# Fitting a minibinder to the aromatic strand of an NTF2 family protein

A tryptophan is the landmark of this site. It lies on a strand of the target, a nuclear transport factor 2 family protein from Actinomycetes, near a tyrosine and a cluster of leucines. The binder is a 66-residue miniprotein with three helices and a long loop after the first. All structures and binding effects here are inferred by computation, and none has been observed.

Target sequence: MPVPPTPADDFAAYLRSYTEESLDHRTSLEDVWDRYHLPDSDHTVNRRHRDRAASLNHLADWRADRSPYELQVHEVVADGRRAAARYTVSRTLLLQVRYNTEVAIFADIGDDGRIASTVSTARMTYGWGQPGDDTPEDDGRPANAGAAPREVDAAVYLTDFARLSSDPSAPLEESYDQYHAPNTVQYINGTAMRRQDVLQALAESRRKGTAYDLSFHSSVSQGLRFAARYTMAPAQGPRGVGDLEVFAFGQFAEDGRVSRLRSVMQTASGYWPA

Starting binder: MKGFKSEEDLEKFVDEEFGLDIKTKKPSKYENAPEPKEQLKRLEKKLAKRGVTLEEFDKILEEYFK

A model of the two together, with the target as the first chain:
Amino acid sequence: MPVPPTPADDFAAYLRSYTEESLDHRTSLEDVWDRYHLPDSDHTVNRRHRDRAASLNHLADWRADRSPYELQVHEVVADGRRAAARYTVSRTLLLQVRYNTEVAIFADIGDDGRIASTVSTARMTYGWGQPGDDTPEDDGRPANAGAAPREVDAAVYLTDFARLSSDPSAPLEESYDQYHAPNTVQYINGTAMRRQDVLQALAESRRKGTAYDLSFHSSVSQGLRFAARYTMAPAQGPRGVGDLEVFAFGQFAEDGRVSRLRSVMQTASGYWPA
Amino acid sequence: MKGFKSEEDLEKFVDEEFGLDIKTKKPSKYENAPEPKEQLKRLEKKLAKRGVTLEEFDKILEEYFK
């Protein structure tokens, strides 16, 4: 008896087929867009709304193919009505240099399987060699098997840890260890941060009196795996300046502590000056 | 190396243009890159001021990593 596809399998298939059809010059971009998205679908990219016309213009630029591409879907978390994914499209800039667009996306899926809305962010980086030469950022380190009996909730984790981190009376090491498994490595924009790295950053933040307010937006859970989207806004200074938009992908261990966390993070002004 | 005074000059150029630490092969900054077409045009113009084509630059990078 064949195993039915999971919601995560369905969203990964969407990413692959939508990409293939969008880049296939034999198809109408309008027909491709409308096949995958509801007529009134709502889209936000890098904190800005993008209407259908703008989306089609972006697809047209992307379709204007000058080089081979590779799509790597790193992770998908989905529950049947909502999905989140992190994926990278790599293209050749030069023979020795590739251009990577890492996308984190949250999608609401309509009753007929077409996309009702998306919120996404993209960060662009460079790498060496041709598409497919690099080891995937997700090196396949297995998540902990089996569900723990503890109740887990990404919103609670994020809001509680942010509160404890900002509380100068809370011991940092104990607070960190309350929420994170001992061997957890966090990745922020691909940079590995081990326990000591995070503790050093938090201690520095406390010494400087730096504070952020966390605004939780949404999450998707699939067993112990989660994806979450939130904003970290500086508590001081002009409103809207210095906000950090975060798309996090993680997993809880059997004991309810986070054992894996990868984030795509951007400021309102972006991380790449011209 | 054609168009570059030293390995340090090349390393600085790569860091400024791509946000890459060429020695570690990791990002040196976490800002978004320009679109590829725009980046290539800017890069070609900057390399031309050094008397270097895109193809030559690509070979310079290849030699650096060997």
């Amino acid at each position: 008896m064949p195993v039915p596809p999971t919601p995560a399998d369905d969203f990964a298939a969407y990413l692959r087929s939508y990409t293939e059809e969008s880049l296939d010059h034999r198809t109408s971009l309008e027909d491709v867009w409308d096949r995958y998205h509801l007529p009134d679908s709502d889209h936000t990219v890098n904190r800005r709304h993008r209407d259908r016309a703008a989306s089609l213009n972006h697809l047209a630029d992307w379709r204007a193919d000058r080089s081979p591409y590779e799509l790597q879907v790193h992770e998908v978390v989905a529950d049947g009505r909502r999905a989140a994914a992190r994926y990278t499209v790599s293209r050749t800039l030069l023979l020795q240099v590739r251009y990577n667009t890492e996308v984190a996306i949250f999608a609401d899926i309509g009753d007929d399987g077409r996309i009702a809305s998306t919120v996404s962010t993209a960060r662009m980086t460079y790498g060496w060699g041709q598409p497919g030469d690099d080891t995937p950022e997700d090196d396949g380190r297995p998540a902990n098997a089996g569900a723990a009996p503890r109740e887990v909730d990404a919103a609670v984790y994020l809001t509680d840890f942010a509160r404890l981190s900002s509380d100068p009376s809370a011991p940092l090491e104990e607070s960190y260890d309350q929420y994170h498994a001992p061997n957890t490595v966090q990745y922020i924009n691909g940079t590995a941060m081990r326990r000591q790295d995070v503790l050093q950053a938090l201690a520095e933040s406390r010494r400087k009196g730096t504070a952020y307010d966390l605004s939780f937006h949404s999450s998707v859970s699939q067993g112990l795996r989660f994806a979450a989207r939130y904003t970290m806004a500086p508590a001081q200074g002009p409103r809207g300046v210095g906000d950090l938009e975060v798309f996090a992908f993680g997993q809880f261990a059997e004991d309810g502590r986070v054992s894996r966390l990868r984030s795509v993070m951007q400021t309102a002004s972006g991380y790449w000056p011209a | 190396m054609k168009g570059f005074k030293s390995e340090e000059d090349l390393e600085k150029f790569v860091d400024e243009e791509f946000g890459l630490d060429i020695k570690t092969k990791k990002p040196s900054k976490y800002e978004n890159a320009p679109e590829p077409k725009e980046q290539l045009k800017r890069l070609e113009k900057k390399l031309a001021k050094r008397g270097v084509t895109l193809e030559e630059f690509d070979k310079i990078l290849e030699e650096y990593f060997k």

Residues numbered up to 66 are the binder's, and all higher numbers are the target's. Each mutant is built on, and compared with, the best design so far, which I call the parent.

At the start, the binder's Val14, Leu20, Ile22, Lys25 and Phe65 surround the target's Trp128. The long loop runs past Met124 and Tyr126, while helices 2 and 3 cover the stretch from Leu93 to Gln96.

## Helix 1 and the long loop

The mutant with F18M and K29L shows essentially no change in predicted affinity, so the parent stays. In helix 1, Phe18 rests against the target's Leu93, Val97 and Tyr126, whereas methionine reaches only Val97. In the loop, Leu29 finds Thr191, where lysine had no lasting partner. A loss and a gain may be cancelling.

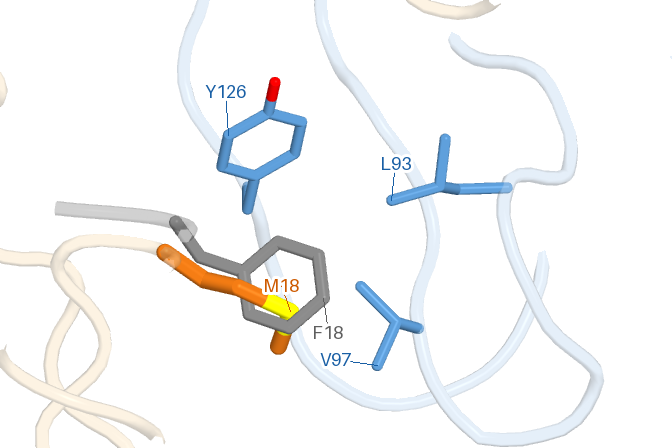
F18M beside Leu93, Val97 and Tyr126, with the old side chain gray, the new one orange and target residues blue. Throughout, dashed lines are the polar contacts of just the one model drawn; the discussion ignores those that don't recur across predictions.

Y30Q with L54G may render the binder far less potent than the parent, and the complex cannot be modelled with confidence. Tyr30 only grazes Arg123 and Asn189, and Leu54 has no consistent target contact, so the interface explains little. Glycine is a poor helix former and may destabilize helix 3.

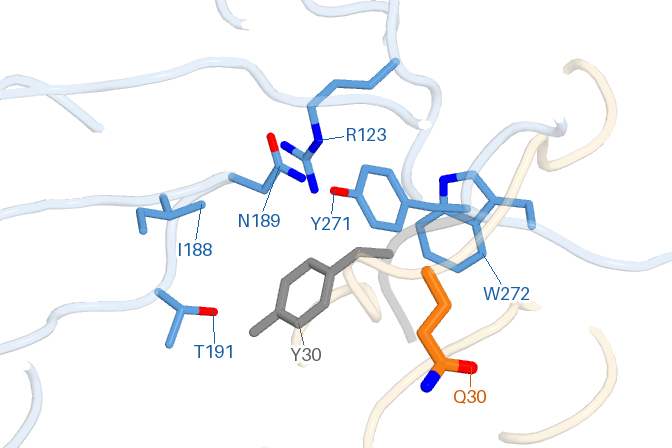
Y30Q laid onto the parent's pose, near target Arg123, Asn189 and Thr191.

The complex bearing Y30V and A33W is likely no tighter or looser than the parent's, and neither edit is kept. Val30 settles against Asn189, and Trp33 touches Met124 and Tyr126, as alanine did. The loop seems to have room for a large ring here, with no evident benefit.

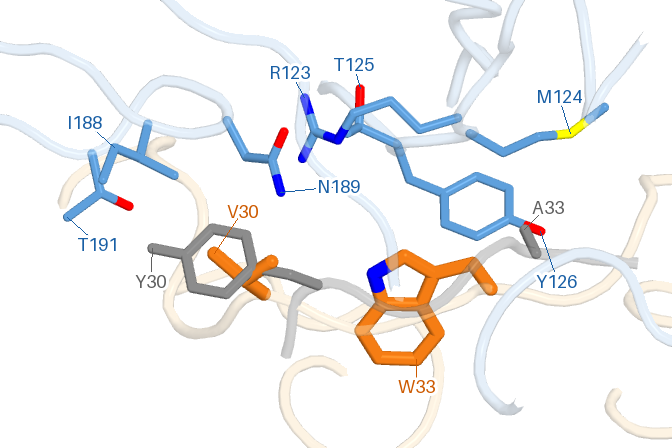
A33W and Y30V along the target's Arg123 to Tyr126, with Asn189 nearby.

Following I22M and E35R, the complex shows improved predicted binding, and this mutant becomes the parent. Met22 keeps isoleucine's contact with Trp128. Glu35 only brushed Tyr99, but Arg35 lies against Trp272, a favorable partner for a long, cationic side chain. Hydrogen bonds also appear from the Tyr30 backbone to Arg123 and from Gln39 to Tyr126. Either edit could be responsible.

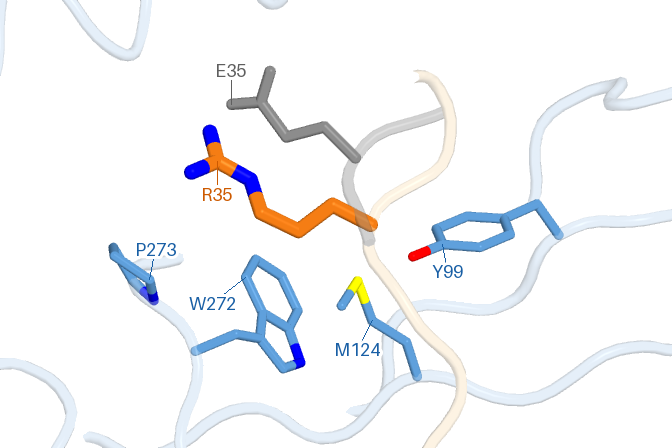
E35R among the target's Tyr99, Met124 and Trp272.

## Around Gln96 and Tyr126

It would seem that K25R with E62K leaves predicted affinity lower. Arg25 skims Trp128, as lysine does in this parent, and Lys62 in helix 3 makes fuller contact with Gln96 than glutamate did. However, the Pro34 backbone switches its hydrogen bond from Tyr99 to Tyr126, and Gln39 loses its bond to Tyr126. That rearrangement may outweigh the new contact.

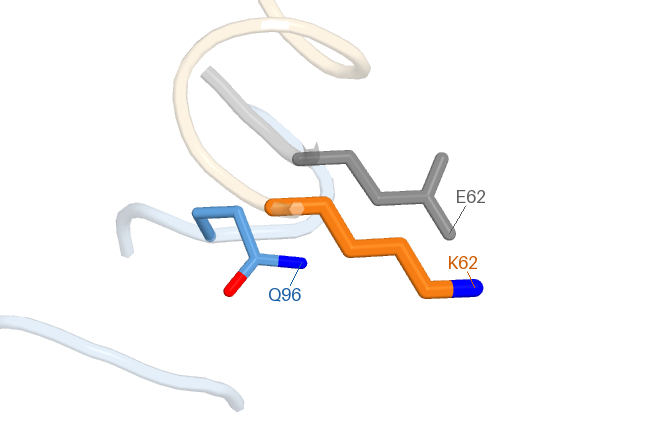
E62K next to the target's Gln96.

Combining F18L, Y30F and E62Q gives a loss in computed affinity. Leu18 retains Tyr126 but gives up Leu93 and Val97. Phe30 loses tyrosine's backbone bond to Arg123 and its contact with Gly190, only grazing Asn189 and Met265. Gln62 does meet Gln96, but the Pro34–Tyr99 and Gln39–Tyr126 bonds disappear, leaving several possible causes.

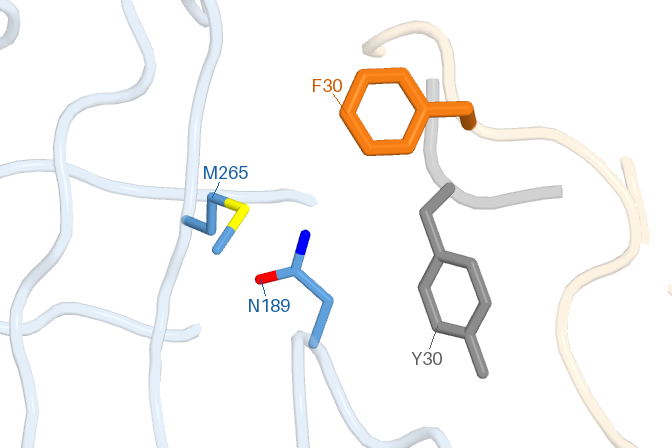
Y30F near target Asn189 and Met265, with the old binder laid onto the new pose.

F18Y with E31V is predicted to make the binder less potent. Tyr18 keeps all of phenylalanine's partners, though its hydroxyl may be unwelcome in such a greasy spot. Val31, like glutamate, hardly engages the strand. Its neighbors lose hold as well: Tyr30 and Asn32 let go of Arg123, and Asn32 drops a hydrogen bond to the Met124 backbone.

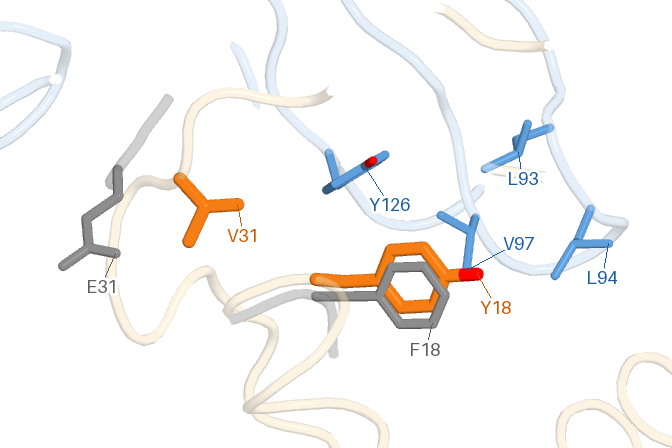
The F18Y and E31V mutant, with target Leu93, Leu94, Val97 and Tyr126.

With L20I and A33P, the complex is likely looser than the parent's. Ile20 preserves leucine's contacts with Tyr126, Gly127 and Trp128. Ala33, however, pairs backbone to backbone with Met124, and Pro33 loses that bond along with contact to Thr125. Proline has no amide hydrogen to donate, which makes it the likelier culprit, particularly since tryptophan was tolerated here in an earlier parent.

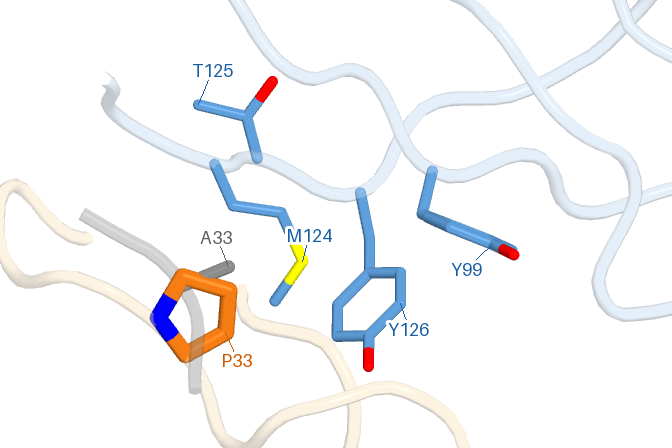
A33P against the target's Tyr99, Met124, Thr125 and Tyr126.

Following K25E and D58Y, modelled binding is severely impaired, and no reliable pose emerges. In the parent, Asp58 of helix 3 nestles against Leu94 and Leu95 and hydrogen-bonds to the Leu95 backbone. A short carboxylate suits an exposed backbone amide, and bulky tyrosine is unlikely to reproduce that geometry. The charge reversal at position 25, on the fringe of Trp128, may also contribute.

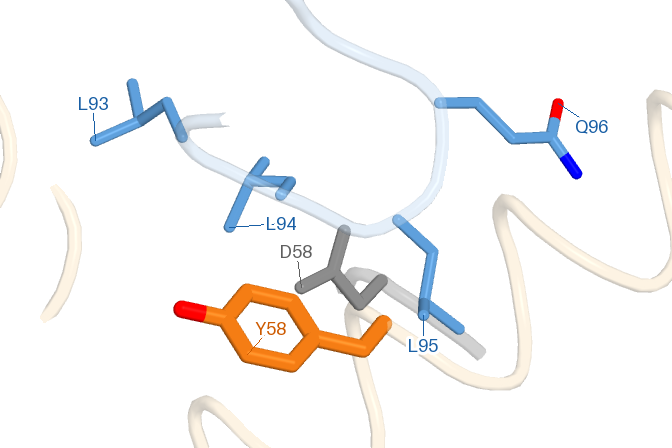
D58Y beside the target's Leu93, Leu94, Leu95 and Gln96.

## Arg123 and the rim of Trp128

Together, Y30E, R35L and F65L seem to leave computed affinity about where it was, so the parent stands. Glu30 forms a salt bridge with Arg123 in place of tyrosine's backbone bond. Leu35 keeps the Trp272 contact, so that contact needs no positive charge. At the end of helix 3, Leu65 touches Gln96 as well as phenylalanine's partner, Trp128. Losing the Gln39–Tyr126 bond may offset these additions.

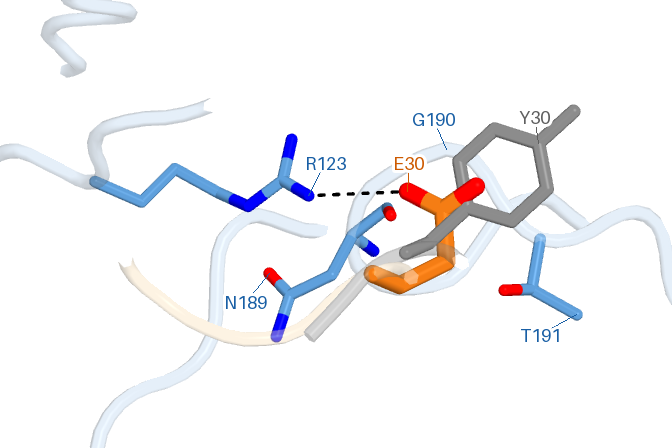
Y30E near the target's Arg123, Asn189, Gly190 and Thr191.

The E17D and K25H mutant shows a drop in predicted affinity. His25 sits more fully on Trp128 than lysine, while the shorter Asp17 in helix 1 loses glutamate's faint touch on Tyr126. Again Pro34 swaps Tyr99 for Tyr126 and Gln39 loses its hydrogen bond, and Ala33 leaves Thr125. The disturbed loop may cost more than the histidine adds.

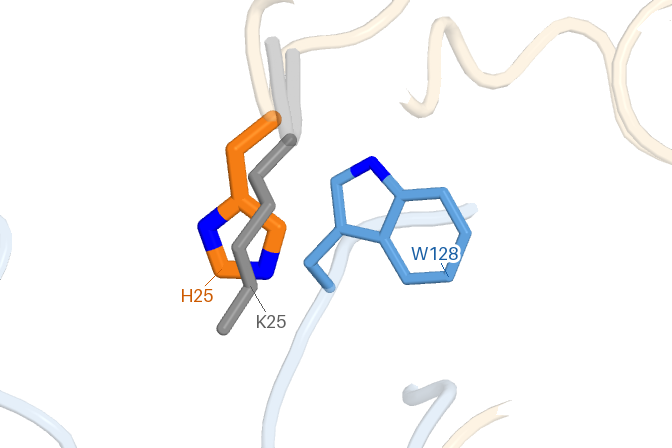
K25H beside the target's Trp128.

L20F with L61K may leave the binder far less potent, and its placement on the target becomes uncertain. In the parent, Leu20 fits against Tyr126, Gly127 and Trp128, and Leu61 in helix 3 leans on Gln96. A rigid ring could crowd the first site, and a charge could upset packing at the second.

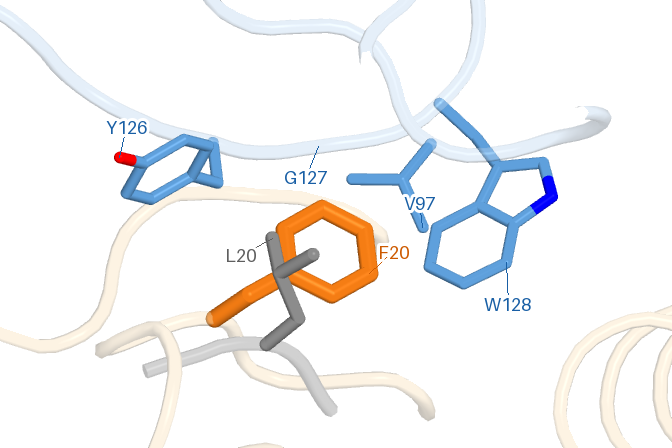
L20F by the target's Val97, Tyr126, Gly127 and Trp128.

The complex carrying L20R and L43F is likely much looser, again without a trustworthy pose. Arginine brings a charge into Leu20's nonpolar seat between the target's aromatics. Leu43 in helix 2 scarcely reaches Leu94, so phenylalanine there might instead disturb the binder's own packing.

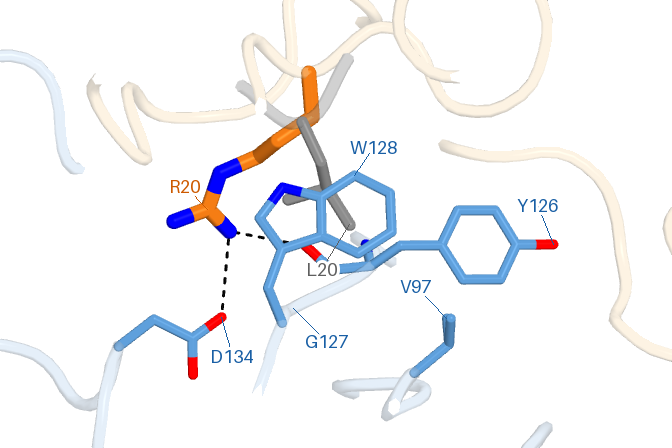
L20R near the target's Val97, Tyr126, Gly127, Trp128 and Asp134.

Following K25R and Q39L, the complex shows weaker predicted binding. This time Arg25 rests properly on Trp128. Leu39 in helix 2 still touches Tyr126 but cannot make glutamine's hydrogen bond, and Pro34 once more trades Tyr99 for Tyr126. Both K25R mutants show this switch, so I would not blame Q39L alone.

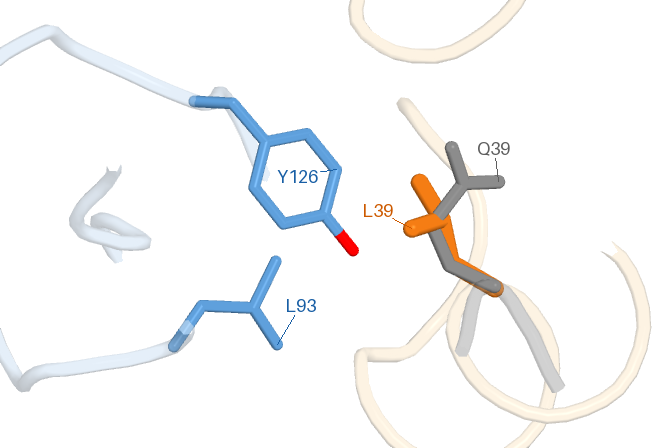
Q39L beside the target's Leu93 and Tyr126.

## The strand edge and its aromatic neighbors

It would seem that Y30I, E31N and E63D leave predicted affinity higher, and all three pass into the new parent. The backbone bond at position 30 moves from Arg123 to Thr125, and isoleucine lies against Tyr126. Where Glu31 only skimmed the strand, Asn31 hydrogen-bonds to Arg123 and pairs backbones with Met124. Asp63, like glutamate, has no regular target partner. Closer strand pairing plausibly outweighs the loss of Arg35's contact with Trp272 and Asn32's with Arg123 and Gln266.

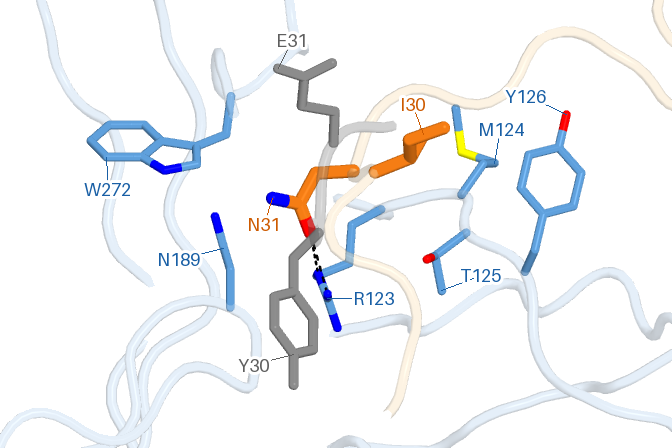
Y30I and E31N along target Arg123 to Tyr126, with the old binder laid onto the new pose.

K25M with N31E brings a large loss in computed affinity. Met25 gains contact with Trp128, but Glu31 forfeits both the Arg123 bond and the Met124 pairing, and Leu40 slips off Leu94. Although glutamate might look like the natural partner for arginine, asparagine's compact amide seems to suit this loop better. With K25M present, the reversion is not a clean test.

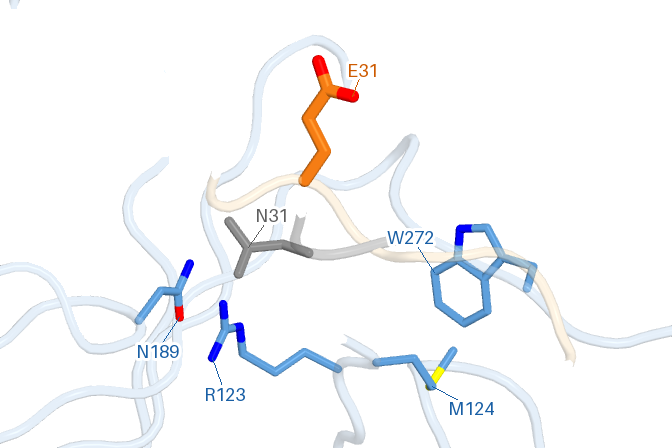
N31E near the target's Arg123, Met124, Asn189 and Trp272.

The complex with K29H and F65L is likely tighter, making this mutant the parent. Neither lysine nor histidine at 29 holds any steady target contact. Leu65 adds Gln96 while keeping Trp128, and Asn31 now nestles against Arg123 and Asn189. F65L also appeared in an earlier neutral mutant, so its value may depend on context, or His29 may help indirectly.

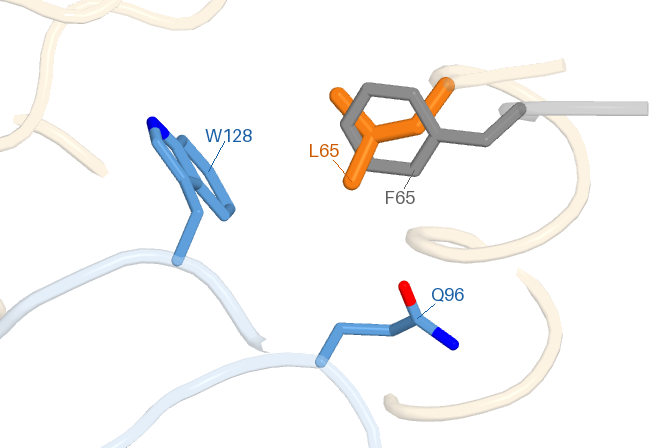
F65L between the target's Gln96 and Trp128.

L20M, H29G and P36W are predicted to render the binder far less potent. Met20 adds Val97 to leucine's partners, and Gly29, like histidine, stays clear of the target. Trp36 keeps proline's contact with Tyr99 and adds a backbone bond to it. Yet the pose shifts: Asn31 gains Thr125 and Tyr126, while Phe18 leaves Leu93 and Ser28 loses Thr125 and Tyr126. Introducing glycine and removing the proline near the start of helix 2 could both loosen the loop.

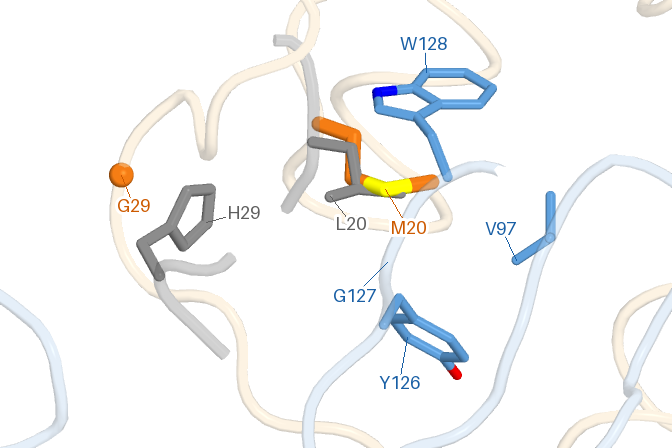
The L20M and H29G edits, with target Val97, Tyr126, Gly127 and Trp128.

## What the target wants

The best design carries I22M, K29H, Y30I, E31N, E35R, E63D and F65L. It is predicted to bind far better than the starting design, with a confidently modelled interface.

Final binder: MKGFKSEEDLEKFVDEEFGLDMKTKKPSHINNAPRPKEQLKRLEKKLAKRGVTLEEFDKILEDYLK

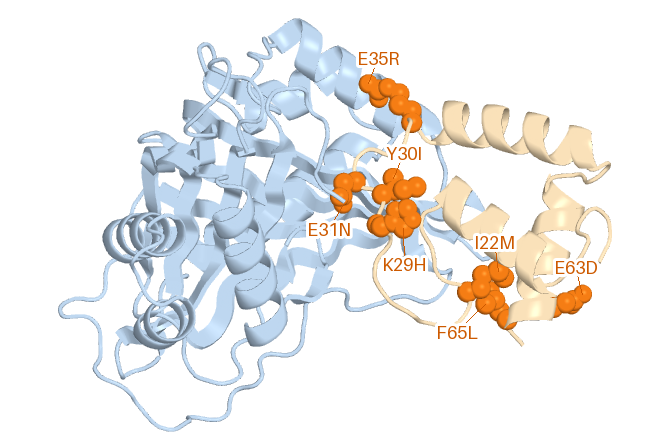
The final complex, with the target pale blue, the binder pale orange and the side chains that differ from the start as orange spheres.

Because edits always came in groups, these preferences are inferences. The predictions favor nonpolar side chains around the target's Trp128, here Val14, Leu20, Met22 and Leu65. They also favor Phe18 bridging Tyr126 and the Leu93 to Val97 patch, which Leu40, Phe57 and Leu61 help cover. A short carboxylate at 58 suits the Leu95 backbone.

Along Arg123 to Tyr126, they favor a loop that pairs with the target's backbone. Ser28 and the Ile30 backbone bond to Thr125, and Asn31 bonds to Arg123. The backbones of residues 31 to 33 engage Met124, while Ala33 and Pro34 hold Tyr99.

The predictions argue against proline at 33, bulk at 58, glycine in helix 3, and replacing Leu20 or Lys25, although each of these was tested only alongside other edits. Extra contact with Trp128 from position 25 never came with a predicted gain, so judge any new contact by what happens to the rest of the interface.